Mutating a minibinder against a Magnaporthaceae BAG domain-containing protein

The starting design is a helical minibinder of 92 residues that lies along a helical stretch of its target, a BAG domain-containing protein from Magnaporthaceae.

Target: MAQQLDDIRGMLRAMQQDMLEFRGRLERIETRVIASDSNAIARVLNSILTRPDDTLHPLRALATNENIPDFPRTREDIDSMNADTLETMLRALDQPLGGELLEKRRRLKHAIGIVLESL

Starting binder: SDDFLAGLDRLSRREQIRRFLRFMRENRGEPNLERYILFQMQAIRFLYRMELEDVRDPEERRQLRREQRRELREARELYRLARRLDRRRRRR

Structure prediction before any mutation:
Amino acid sequence: MAQQLDDIRGMLRAMQQDMLEFRGRLERIETRVIASDSNAIARVLNSILTRPDDTLHPLRALATNENIPDFPRTREDIDSMNADTLETMLRALDQPLGGELLEKRRRLKHAIGIVLESL
Amino acid sequence: SDDFLAGLDRLSRREQIRRFLRFMRENRGEPNLERYILFQMQAIRFLYRMELEDVRDPEERRQLRREQRRELREARELYRLARRLDRRRRRR
């Protein structure tokens, strides 16, 4: 009897450790889902902008659901970003980091909803 | 479910513990997270009931009940989070 009750305690403690891990995982998933949903709307709103100097709708970092610091104000601003800044933005949006500078700029433009650069 | 705990109170303490341990072993490794959390809530209720049977000091009993309420509240919050995320996933 005392051993069986101790077995129940041990199993409950193991379940409680599982719950701590699950909470962390679920909270991270929820943060990402909320940010992703907000970003999908922002991408749609960015996709209808017609001028290179129109103000972009900002996207959120997927890991935190917070506004990305120093998010470009216009698509023209993206063309002047250095590689380090581009990689920070791409990482915040869970995008690949490889490629040359122009490839990174194109990738960022597509990730935030910009449809066409030329013209 | 809550149904498993119903009816156990007619049994001796020894038999209640034996049956609940078997129940826990049979549900070990439950793959559905929502069911696993509900199962955890049953285990919390059972364990604290057994511990309260051993404790007579009124202050210690109050402390055990506060701990039980806290653990159940935490489990319910996790359950609600899991259900919310499952509903969002199904809508995509």

The binder's second helix covers the target from M1 to M11, its third runs along L5 to L26, and its fourth reaches from Q16 to D37. Much of the interface is hydrophobic, with salt bridges from binder R25, E51, R84 and R88 to target D7, R9, E30 and D37, respectively. All structures and effects on binding here are computed, not measured. Each variant mutates the best binder so far, the incumbent.

1. What does E74Y+L78N do to affinity for the target? It is predicted to reduce it sharply. Binder E74 makes a backbone hydrogen bond with target R23, and L78 rests against target M19, F22 and R23. The variant cannot be placed reliably. Polar asparagine may suit that greasy patch poorly, but the bulky tyrosine could also be responsible.

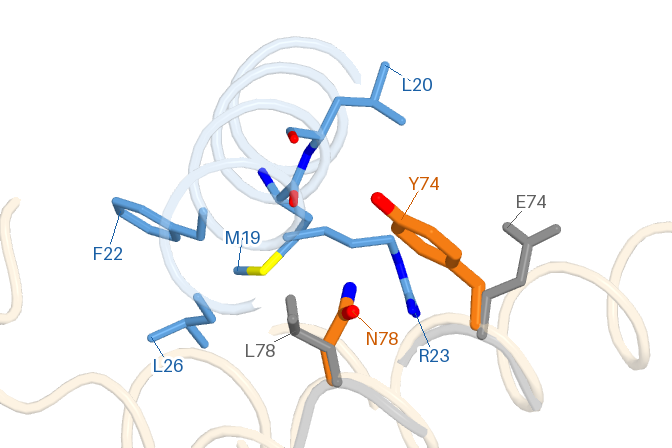
E74Y+L78N, laid onto the earlier design's pose near target M19, F22 and R23, with old side chains gray, new ones orange and target residues blue. The close-ups each come from a single predicted structure, whose polar contacts are dashed; the text goes by what most predictions agree on, which may be fewer bonds.

2. What does R18Y+L47M do to the strength of the complex? It weakens it, by prediction. Binder R18 only grazes target Q4, while L47 nestles against target R9 and L12. The variant's pose is uncertain. Flexible methionine may fill leucine's place less well, though the two mutations cannot be separated.

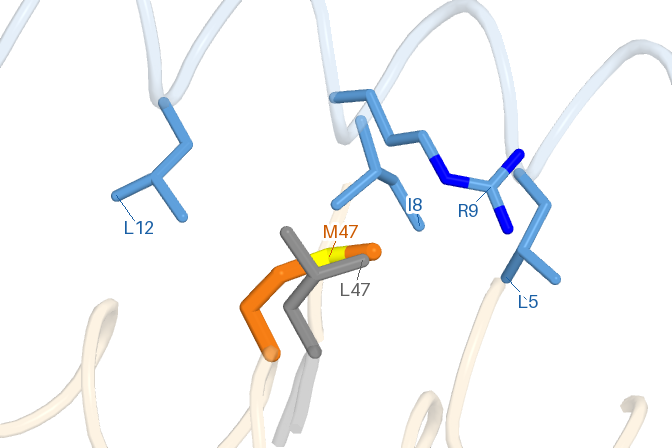
L47M near target L5, I8, R9 and L12.

3. Does the R88I variant bind better or worse than the incumbent? Better; predicted binding improves. Isoleucine gives up the salt bridge with target D37 but keeps the contact with target V33, suggesting that a hydrophobic neighbor for that valine is worth more than the charge pair. R88I is carried forward.

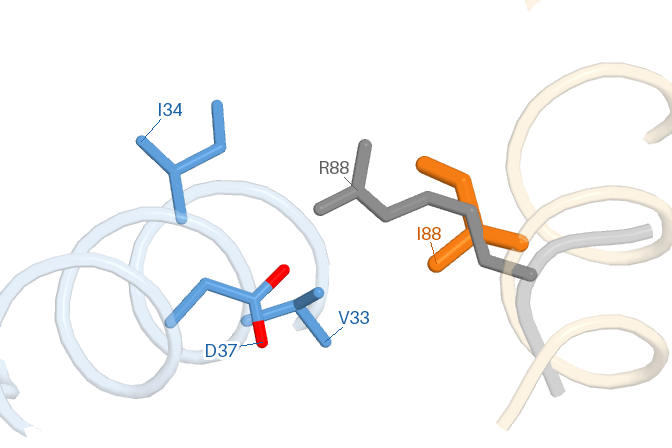
R88I near target V33, I34 and D37.

4. How does the L81W variant bind compared with the incumbent? It is expected to bind far more weakly. Binder L81 sits against target L26 and E30, and with tryptophan no dependable pose emerges. The large, rigid ring probably cannot fit where the helices meet.

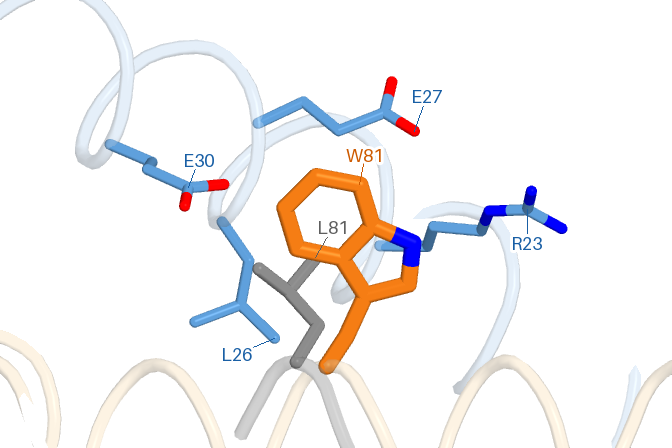
L81W near target R23, L26, E27 and E30.

5. Would the L47I variant bind less well than the incumbent? Yes, much less well in the prediction. Binder L47 touches target L5, R9 and L12, whereas the isoleucine variant has no trustworthy placement. The side chains are equally large and hydrophobic, so shape likely matters: isoleucine branches closer to the backbone.

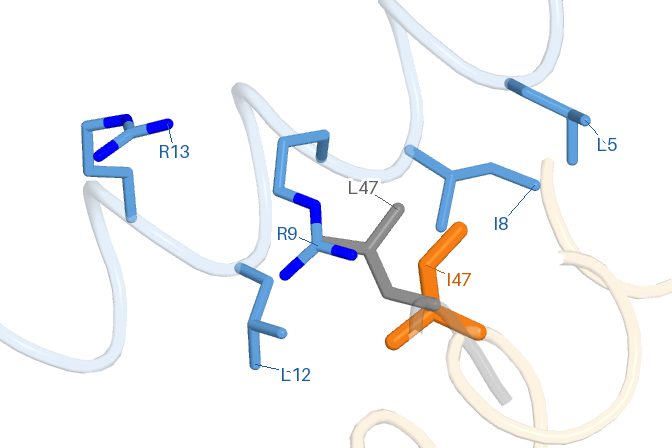
L47I near target L5, R9 and L12.

6. What does L78V do to affinity? It raises the predicted affinity. Valine keeps leucine's contacts with target M19 and R23. Elsewhere, binder Q40 gains target Q16, while binder Y36 and I37 lose target M19. A smaller hydrophobic side chain may let the helices settle differently, though these contacts do not clearly explain the gain. L78V is carried forward.

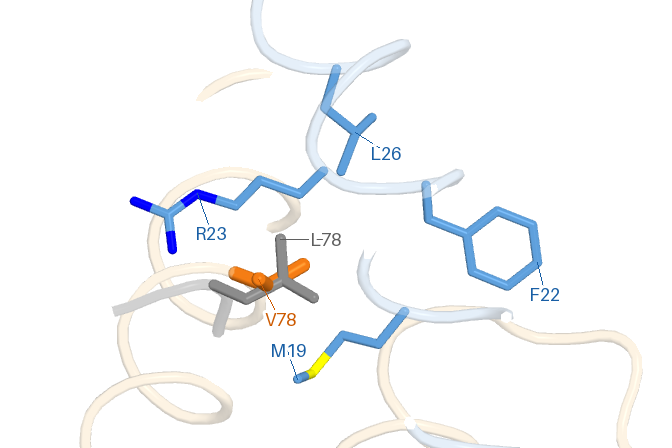
L78V near target M19, F22, R23 and L26.

7. What does L47M+L81I do to the strength of the complex? It is predicted to weaken it greatly. Binder L47 meets target L5, R9 and L12, and L81 meets target L26, E27 and E30. With both replaced, the binder's position is unresolved. Keeping hydrophobic character is apparently insufficient, but either mutation could be the cause.

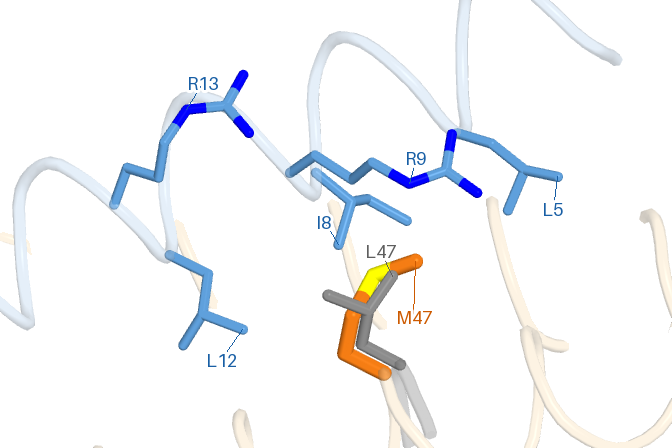
L47M near target L5, R9 and L12.

8. Does the L47F+L81F variant bind better or worse than the incumbent? Worse; computed binding drops steeply. Both leucines, at the same two target patches, become aromatic, and no credible arrangement results. Crowding at one or both sites is a plausible reason.

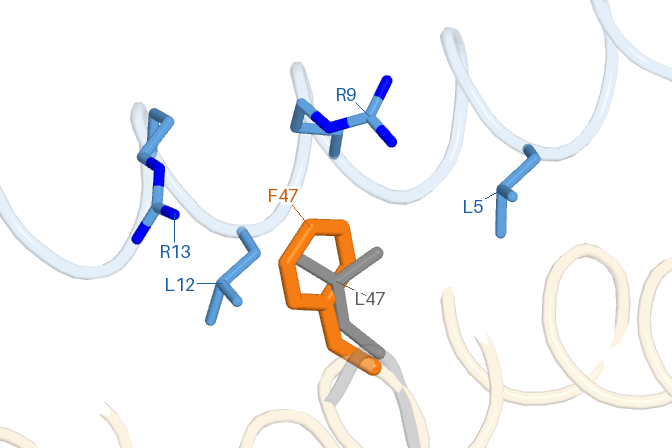
L47F, laid onto the earlier design's pose near target L5, R9, L12 and R13.

9. How does the I88M variant bind compared with the incumbent? It is predicted to bind about equally. Binder I88 now only brushes target V33, and the longer methionine makes fuller contact. That alone brings no clear benefit, so isoleucine stays.

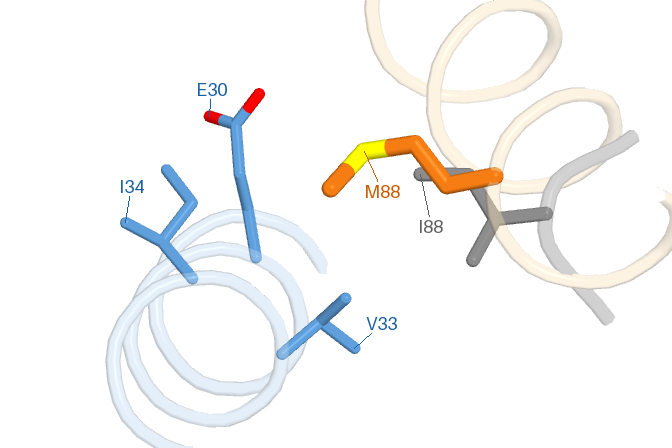
I88M near target E30, V33 and I34.

10. Would the I88M+R89L variant bind less well than the incumbent? No, it is expected to bind better. Binder position 88 goes from skimming target V33 to lying against E30, V33 and I34. Binder R89 has no lasting target contact, while L89 lightly touches V33. Since I88M alone changes little, the gain seems to need the leucine, perhaps to help seat the methionine. Both are carried forward.

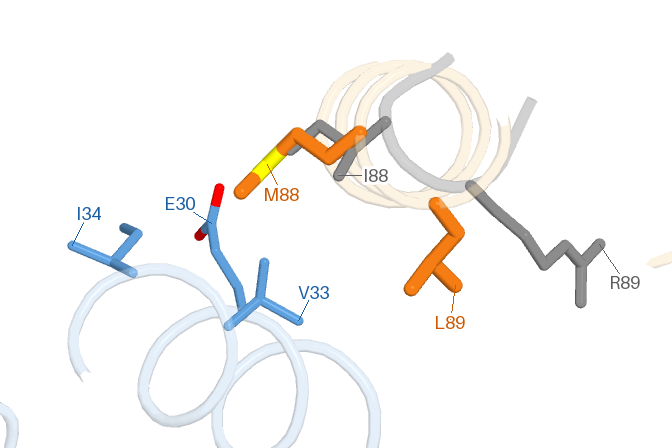
I88M+R89L near target E30, V33 and I34.

11. What does A82V do to affinity? It leaves the predicted affinity about where it is. Alanine and valine both just reach target L26, so the added bulk apparently finds little to grip. The incumbent stands.

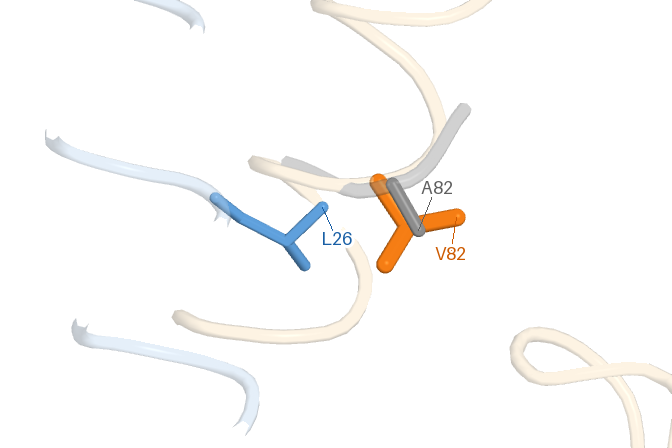
A82V near target L26.

12. What does F39L do to the strength of the complex? Nothing notable, by prediction. Leucine preserves phenylalanine's contact with target M15, while binder A43 gains target L12 and binder L47 gains target I8. The aromatic ring seems dispensable, but with no clear advantage the mutation is not kept.

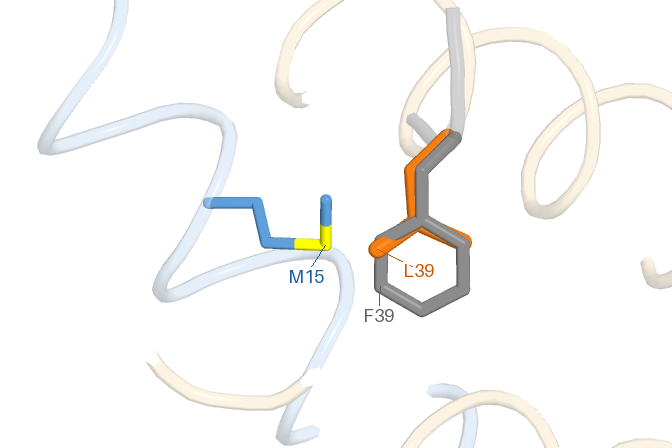
F39L near target M15.

13. Does the R28S variant bind better or worse than the incumbent? Worse; predicted binding falls a long way. Binder R28, in a loop, only grazes target M11, and serine makes no stable contact. Farther off, binder Q40 loses target Q16, and binder E71 loses a salt bridge with target R13. The local change hardly explains such a drop; arginine may help hold the binder's helices in position.

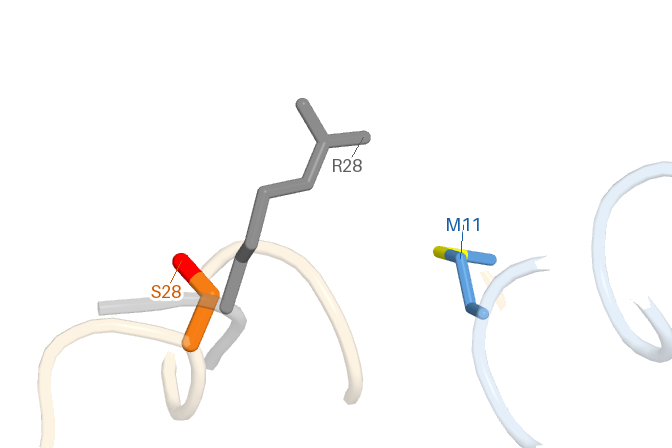
R28S near target M11.

14. How does the L47V+E74Q variant bind compared with the incumbent? Far more weakly, as modelled. Valine retains target L12 but loses L5 and R9. Binder position 74 trades a faint contact with target R23 for a hydrogen bond to Q16. Binder R14, I17 and L21 also lose target M1, L5 and Q4, respectively. The shorter valine may loosen that end of the interface, although its effect is not isolated.

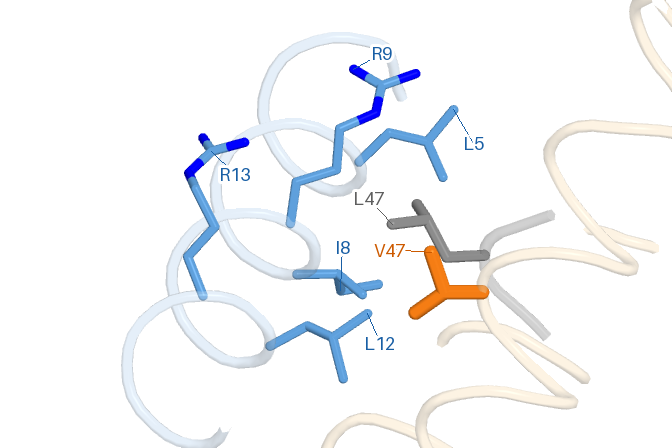
L47V near target L5, R9 and L12.

15. Would the I17E+E74Q variant bind less well than the incumbent? Yes, it is predicted to bind less well. Binder I17 lies against target M1, Q4 and L5; glutamate only skims these and I8. Q74 loses the faint contact with target R23, and binder M24, R25 and Q40 lose target I8, M11 and Q16, respectively. A charge probably suits this largely hydrophobic patch badly, but E74Q may contribute.

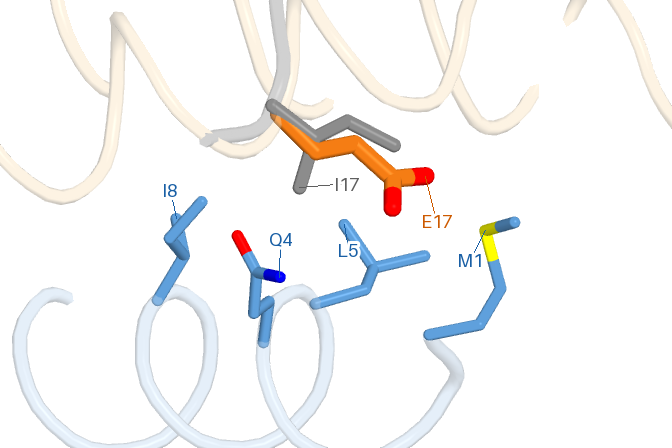
I17E near target M1, Q4, L5 and I8.

16. What does Q68K do to affinity? It leaves the computed affinity essentially unchanged. Neither glutamine nor lysine holds a contact with the target, so the added charge presumably has no partner there. The mutation is not kept.

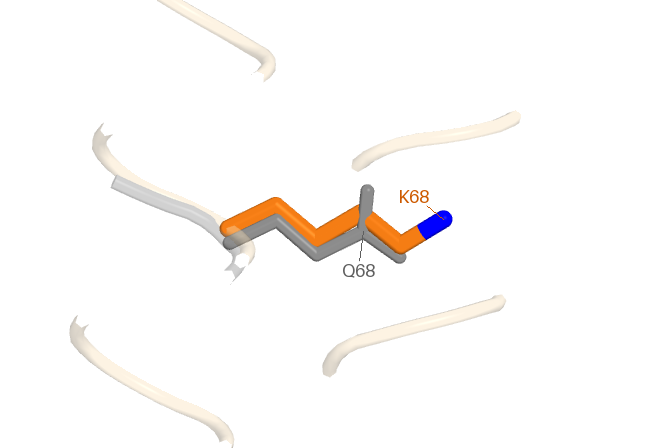
Q68K, with no target residue close enough to draw.

17. What does R14I do to the strength of the complex? It weakens it greatly in the prediction. Both side chains touch target M1, and binder L21 gains target M11. However, binder I17 loses target L5, and binder R25 loses both M11 and its salt bridge with target D7. Isoleucine may shift the second helix, spoiling contacts along its length.

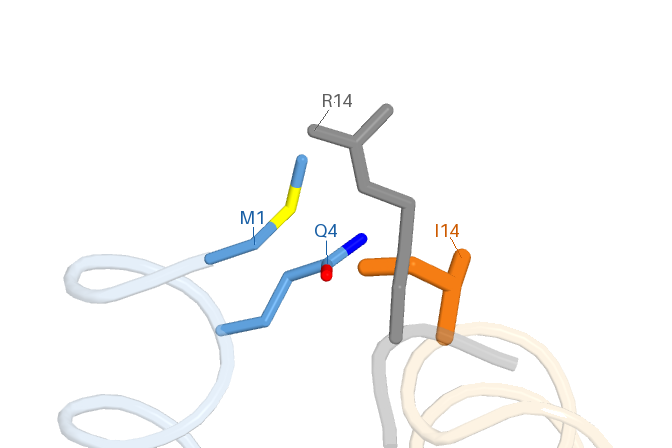
R14I near target M1 and Q4.

The best design is variant 10, which differs from the start by L78V+R88M+R89L. It is predicted to bind far better than the starting design, and its interface is modelled with confidence.

Final binder: SDDFLAGLDRLSRREQIRRFLRFMRENRGEPNLERYILFQMQAIRFLYRMELEDVRDPEERRQLRREQRRELREAREVYRLARRLDRMLRRR

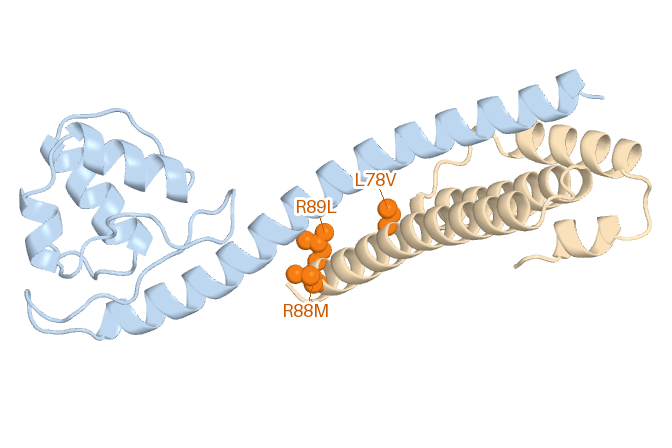
The final complex, with the target pale blue, the binder pale orange and side chains that differ from the start as orange spheres.

The predictions favor a well-fitted hydrophobic strip along the target helix. Binder I17, L21 and M24 cover the region around target L5 and I8, and Y36, F39 and Q40 surround target M15, with leucine serving about as well at 39. Leucine is preferred at binder 47, against target L5, R9 and L12, and at 81, against L26, E27 and E30. Valine suits 78, beside target M19 and R23, and methionine at 88 paired with leucine at 89 suits the patch around target V33.

Salt bridges flank this strip, joining binder R25, E51, E71, E77, R84 and R92 to target D7, R9, R13, R23, E30 and D37, respectively, although none is mutated here. The predictions also favor keeping binder R14 and R28, despite their modest direct contacts. They argue against isoleucine at 47 and tryptophan at 81 and, less firmly because those mutations come in pairs, against other replacements of these leucines, glutamate at 17 and asparagine at 78.